Scientist: The target is a Pseudomonadota HTH hxlR-type domain-containing protein: MLRENGEEDPEDCRALSEILGRIGDRWTILIVGALNGEPMRFNQIRRTMDGISQRMLTLTLRGLERDGLVTRTQYPTNPPSVEYALTARGRLLLVPLTALAQWAQEHRVEIELSRQIFDERSEVDVKTPVSFADHRFHRISHIGN

The starting minibinder is: SLEDYFEDIIDYLQSNYDIPDELIEKFKKKIKEKIIDKYAEKFNEKHRKEFGEFALKAISKDVYEKYKNDLEGFLNDILEKFVKKFKEILN

Co-folded model of the target and the binder:
């Protein structure tokens, strides 16, 4: 049940949060989306994803394999080839991730405009104490783009 | 093509070994300069098959383990072996 009227078990919240943190990673979302069609080779995946390092792709694919969302298969070609594919459970993840991606695409411009308006107001109000700003939001705000 | 062949080699290396991006890019550049630019028009599927057993040995985990995390040394060893092999087969 997504909405319970009772108390939440802290252990269940922590376990769910850990799963969501792993599957909500930017690279995880993009890799699962890239594997939607056919199995792909390591460098095929990397070429669909600007800016991912070899190490980050390796770590992310290993995490996905560990979680049972991706399989890695080595074929006896010359040289040997390796392909990655979604498992049945990984394919089920496409539905919620596609919905999130579509929402982000649809609202991207308005979100960017809202950020610009906020940043301009904050710059104009530099002499006035920022009473609405939460001290938590200024740690690593640049990473997103 | 010879570019496709080395794309397959590099894909194998990256999928089996954790190699820093800087080293891979350096390796790609050296492969292009010393092998692809010189032999691309002479290379064909007969050569790809003939190189198979040699390539498997050169990129094997046994060779990788010999270098004990000296990944630059590992890639340089692969490069030297391929340069020599291409000279023997295509010159």
């Amino acid at each position: 049940m997504l909405r319970e009227n009772g108390e939440e078990d802290p252990e269940d919240c922590r376990a769910l949060s850990e799963i969501l943190g792993r599957i909500g990673d930017r690279w995880t979302i993009l890799i699962v989306g890239a594997l939607n069609g056919e199995p792909m080779r390591f460098n095929q995946i990397r070429r669909t994803m600007d800016g991912i390092s070899q190490r980050m792709l390796t770590l992310t694919l290993r995490g996905l394999e560990r979680d049972g969302l991706v399989t890695r298969t080595q074929y006896p070609t010359n040289p040997p080839s390796v392909e990655y594919a979604l498992t049945a459970r990984g394919r089920l993840l496409l539905v919620p991730l596609t919905a999130l991606a579509q929402w982000a695409q649809e609202h991207r411009v308005e979100i960017e405009l809202s950020r610009q308006i906020f940043d301009e107001r904050s710059e104009v109000d530099v002499k006035t104490p920022v009473s609405f700003a939460d001290h938590r939001f200024h740690r690593i705000s640049h990473i997103g783009n | 093509s010879l570019e496709d062949y080395f794309e397959d080699i590099i894909d194998y290396l990256q999928s089996n070994y954790d190699i820093p991006d800087e080293l891979i890019e350096k390796f790609k550049k050296k492969i292009k300069e010393k092998i692809i630019d010189k032999y691309a028009e002479k290379f064909n599927e007969k050569h790809r098959k003939e190189f198979g057993e040699f390539a498997l040995k050169a990129i094997s985990k046994d060779v990788y383990e010999k270098y004990k995390n000296d990944l630059e040394g590992f890639l340089n060893d692969i490069l030297e072996k391929f340069v020599k092999k291409f000279k023997e087969i295509l010159n």

Colleague: All structures and binding changes here are computed predictions, not measurements.

Scientist: The first trial is D18I, in a binder loop where the aspartate only grazes target R55. What happens?

Colleague: The predicted effect is positive, so this becomes the template, the design later changes build on. Isoleucine rests against target R55, T58 and R62, probably because the arginines' carbon stems and threonine's methyl suit a nonpolar neighbor.

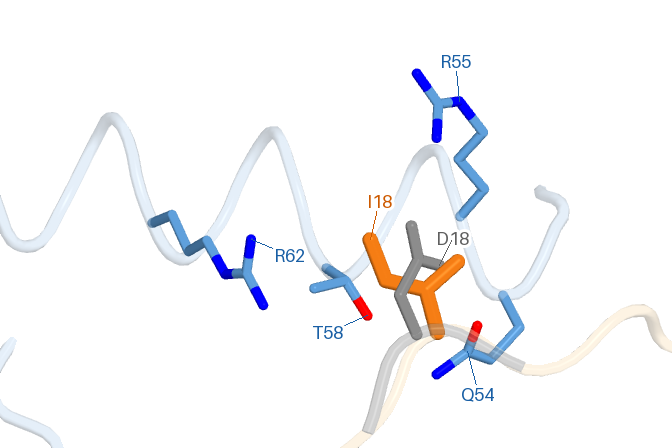
D18I near target Q54, R55, T58 and R62, with the old side chain gray, the new orange and target residues blue. In every panel, a dashed line is a polar contact in that particular model; the description keeps to bonds found in a majority of the models.

Scientist: Next come Q14T and R48H. In helix 1, Q14 touches target F42 and hydrogen-bonds to N43 and Q54. In helix 3, R48 bonds to the backbone of target N78.

Colleague: The modelled interaction gets weaker, so the template stays. Threonine keeps F42 and gains a backbone bond to target T58, but loses N43 and Q54, while histidine hardly reaches N78. Either shortening could be responsible.

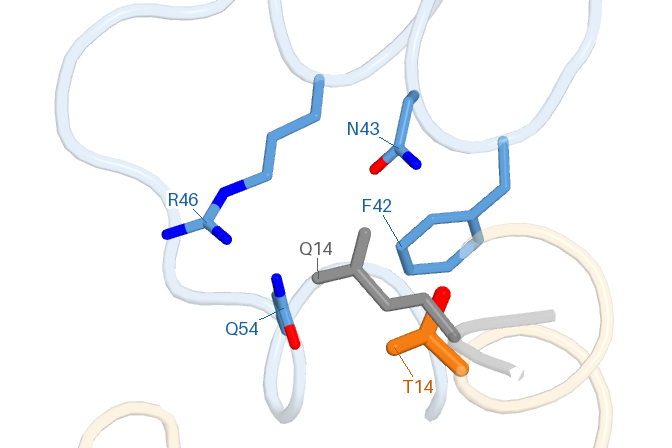
Q14T beside target F42, N43, R46 and Q54.

Scientist: What about D11Y with Y17H? D11 forms a salt bridge with target R41 and bonds to the F42 and N43 backbone. Loop residue Y17 bonds through its backbone to target Q54.

Colleague: That is predicted to be very damaging. No reliable binding arrangement emerges. A bulky ring may fit poorly in the aspartate's polar site, but Y17H could also contribute.

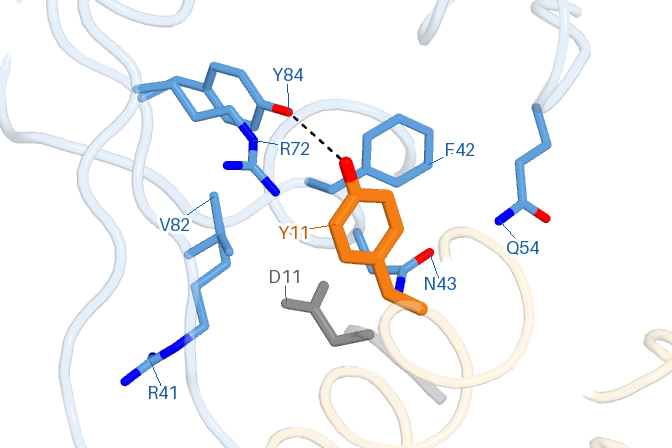
D11Y with target R41, F42, N43 and surrounding residues.

Scientist: And D8N with K49S? In helix 1, D8 pairs with target R41's charge and touches P79. K49, in helix 3, skims target N78.

Colleague: The pair is expected to hurt. Asparagine retains P79 but only hydrogen-bonds to R41, and serine still skims N78. The missing salt bridge is a plausible cause, though it isn't isolated.

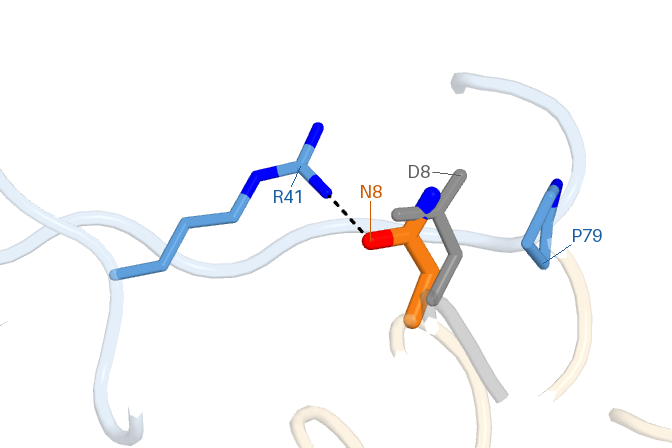
D8N beside target R41 and P79.

Scientist: Now I19L and L56N. The loop's I19 bonds through its backbone to target Q54, and helix 3's L56 lies against target P80.

Colleague: This design is superior by the score and becomes the template. Both contacts persist, while binder Y12 gains target V82 and binder I24 gains Q54. The binder may settle more snugly, but neither change can be credited alone.

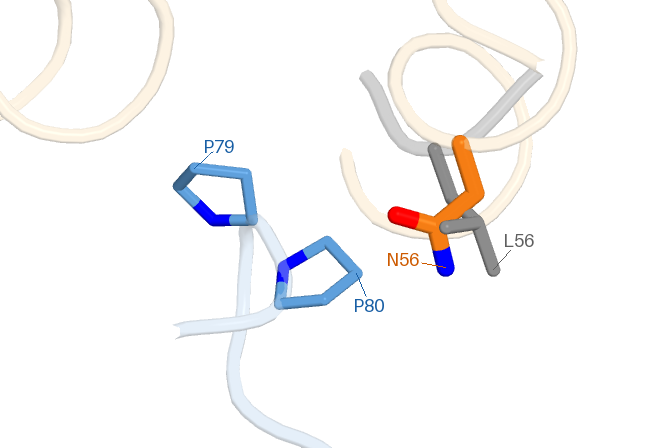
L56N beside target P79 and P80.

Scientist: How do Q14S and D21L fare? Q14 contacts target F42, N43, Q54 and T58. In helix 2, D21 forms a salt bridge with target R46 and bonds to Q54's backbone.

Colleague: The predicted effect is strongly negative. Serine keeps F42 and a bond to Q54 but loses N43 and T58, and leucine finds no lasting partner. Stripping this polar network probably loosens the site.

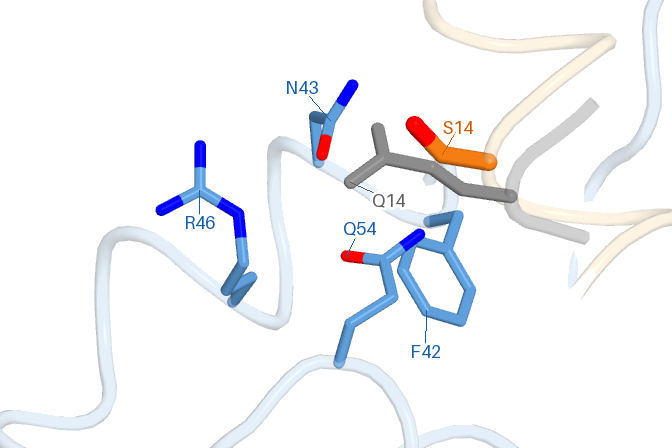
Q14S among target F42, N43, R46 and Q54.

Scientist: Take D8E with I59R. D8 has its salt bridge to target R41, while I59, in helix 3, brushes target P79 and P80.

Colleague: The modelled interaction gets much weaker. Glutamate still touches P79 but loses the bridge despite keeping the charge, and arginine leans on P80. Position 8 may need aspartate's exact reach, although burying arginine could also be costly.

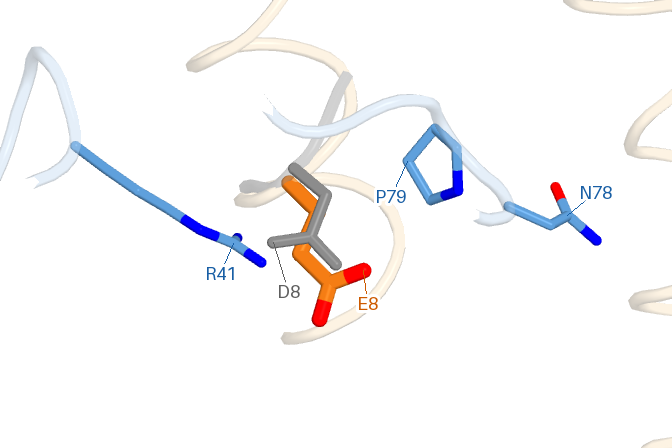
D8E near target R41, N78 and P79.

Scientist: What of D11W and N16D, both in helix 1? D11 touches target R41 and bonds to N43's backbone. N16 hydrogen-bonds to target R62 and R72.

Colleague: They are expected to hurt badly, and the complex has no dependable predicted geometry. This again suggests trouble with rings at 11, without ruling out N16D.

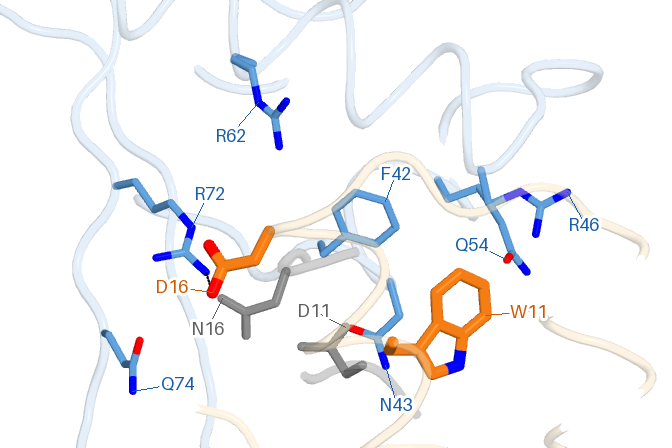
D11W and N16D with target F42, N43, R62, R72 and nearby residues.

Scientist: Then D11E with Y17W? D11 meets target R41 and N43, and Y17's backbone bonds to target Q54.

Colleague: The result is far inferior by the score. Glutamate bridges to R41 and contacts target F42 and N43, but tryptophan loses the Q54 bond and only brushes target T58 and R62. Binder Q14 also loses its bonds to N43 and Q54. Either change might have shifted the fit.

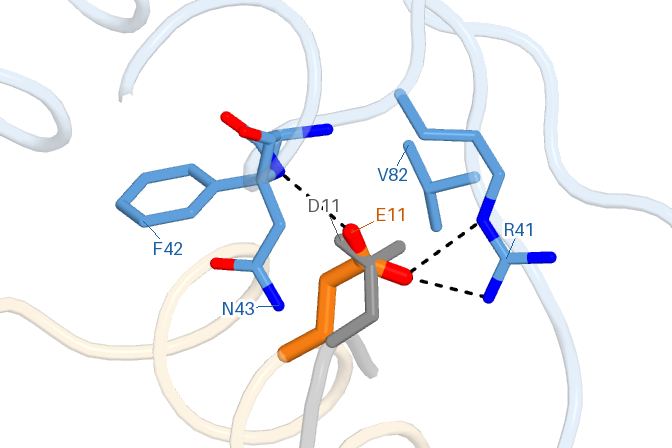
D11E with target R41, F42, N43 and V82.

Scientist: And Y5R alone? That tyrosine in helix 1 sits against target P79.

Colleague: It is predicted to be highly damaging. Arginine scarcely meets P79, and binder Y12, I24 and R48 lose contacts too. Aromatic rings pack well against proline, so tyrosine probably steadies the wider interface.

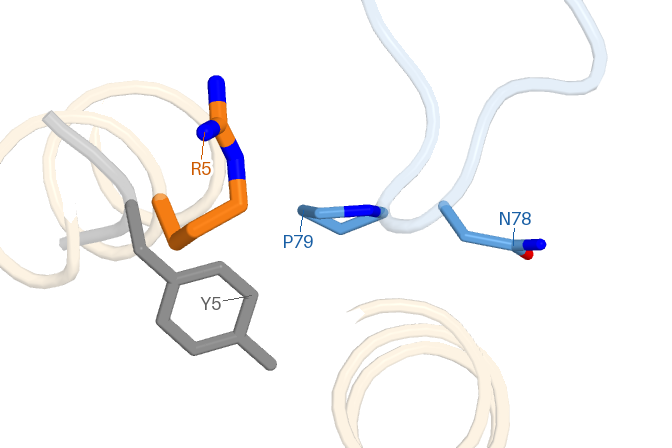
Y5R beside target N78 and P79.

Scientist: What does D11E do by itself, replacing the aspartate at target R41 and N43?

Colleague: It is predicted to be tolerated, with essentially no change, so the template stays. Glutamate bridges to R41 and keeps the N43 backbone bond, perhaps offsetting the bonds binder Q14 again loses. That points to Y17W as the main liability in the earlier pair.

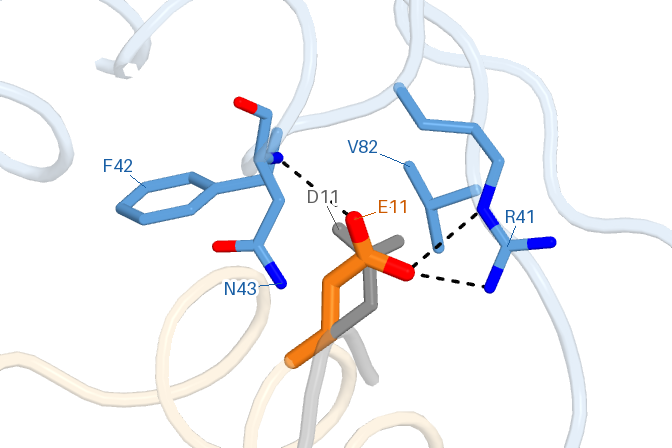
D11E alone, with target R41, F42, N43 and V82.

Scientist: Next are I9M and K30L. In helix 1, I9 touches target P79. In helix 2, K30 has no stable target contact.

Colleague: The pair is predicted to be advantageous and becomes the template. Methionine stays on P79, and leucine remains off the interface. Binder Y5, Y12 and S15 gain contacts with target N78, Q74 and R72, respectively. Flexible methionine might allow a closer fit, or leucine might stabilize the fold.

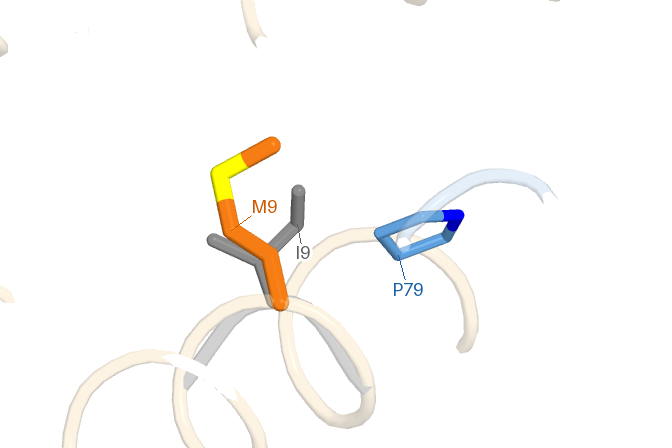
I9M beside target P79.

Scientist: How about Q14N? The glutamine touches target F42 and bonds to N43, Q54 and T58.

Colleague: The predicted effect is negative. Asparagine retains F42, Q54 and T58 but not N43. As with threonine and serine, a shorter side chain seems unable to span the site.

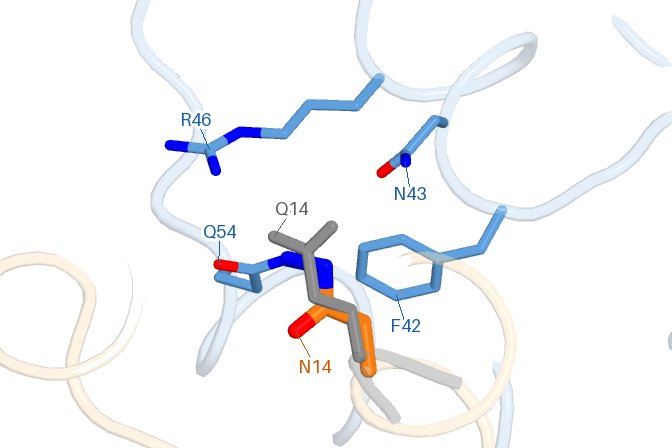
Q14N among target F42, N43, R46 and Q54.

Scientist: And G52K, where a helix 3 glycine lies just within reach of target N78?

Colleague: The modelled interaction weakens. Lysine presses against N78, and binder Y5 loses its hydrogen bond there. Glycine may leave room that this target loop needs.

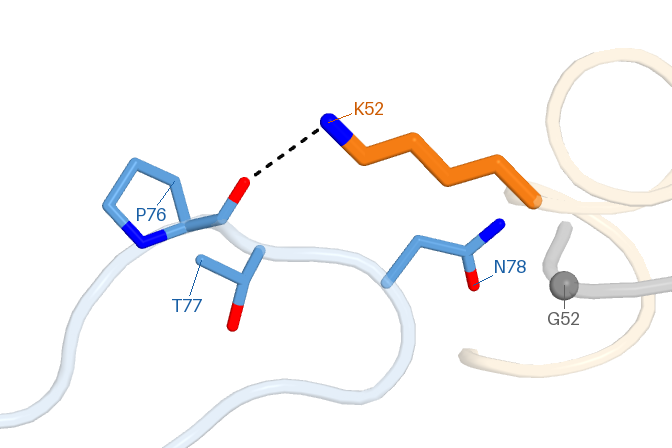
G52K near target P76, T77 and N78.

Scientist: Consider Y12S with N16W. In helix 1, Y12 lies against target Q74, P80 and V82, while N16 bonds to target R62 and R72.

Colleague: That is expected to hurt. Tryptophan takes over tyrosine's partners and keeps R62, and serine bonds to target R41 and P80's backbone. However, binder positions 15 and 16 both lose their R72 bonds, which the relocated ring may not repay.

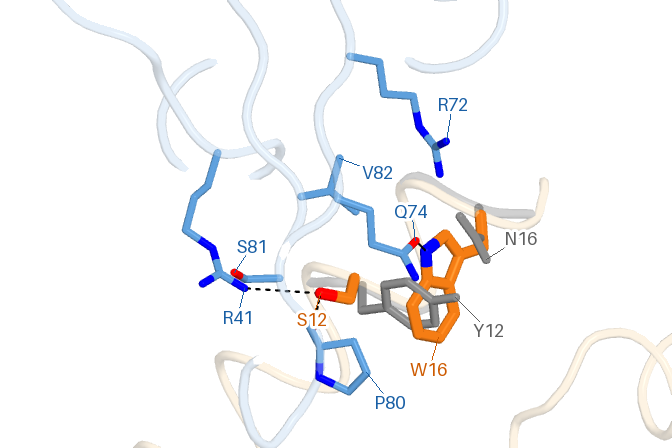
Y12S and N16W with target R41, R72, Q74, P80 and V82.

Scientist: What about M9A with G52A? M9 rests on target P79, and G52 grazes target N78.

Colleague: It is inferior by the score, so the template stands. The alanines touch P79 and N78, but binder Y5 again loses its N78 bond, and Y12 loses target Q74. Crowding at 52 or thinner packing at 9 could explain it.

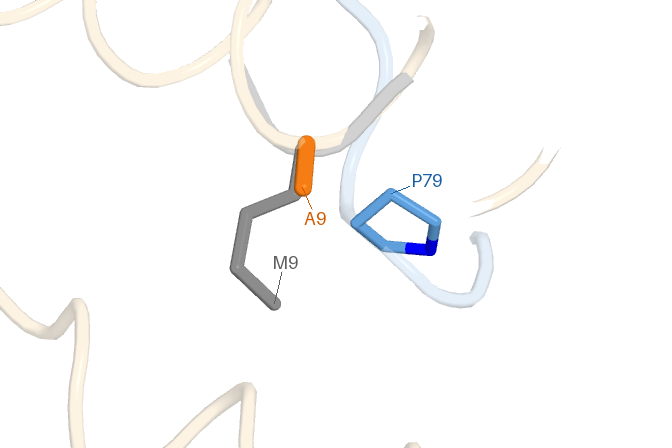
M9A beside target P79.

Scientist: Which design is best overall?

Colleague: The one carrying D18I, I19L, L56N, I9M and K30L. It is far superior to the start by the score, with a confidently predicted interface: SLEDYFEDMIDYLQSNYILPDELIEKFKKLIKEKIIDKYAEKFNEKHRKEFGEFANKAISKDVYEKYKNDLEGFLNDILEKFVKKFKEILN

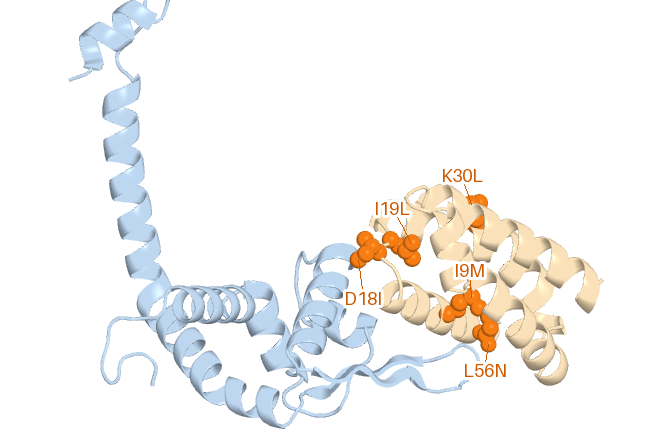
The final complex, with the target pale blue, the binder pale orange and side chains differing from the start as orange spheres.

Scientist: So what does this target want from a binder?

Colleague: The predictions favor nonpolar packing around a precise polar network, mostly from helix 1 and the following loop. Binder Y5, M9 and Y12 cover target P79, P80 and V82, while hydrophobic I18 meets target R55, T58 and L59. Aspartates at binder 8 and 21 pair with target R41 and R46, and position 11 accepts either acid.

Binder Q14 supplies a long amide reaching target N43, the small polar S15 and N16 bond to target R72, and R48 holds target N78's backbone. Backbone bonds from binder 17 and 19 secure target Q54.

The predictions argue against arginine at 5, shortening 14 and adding bulk at 52. Tryptophan at 17, rings at 11 and replacing the aspartates at 8 or 21 also look unfavorable, though those appear only alongside other changes.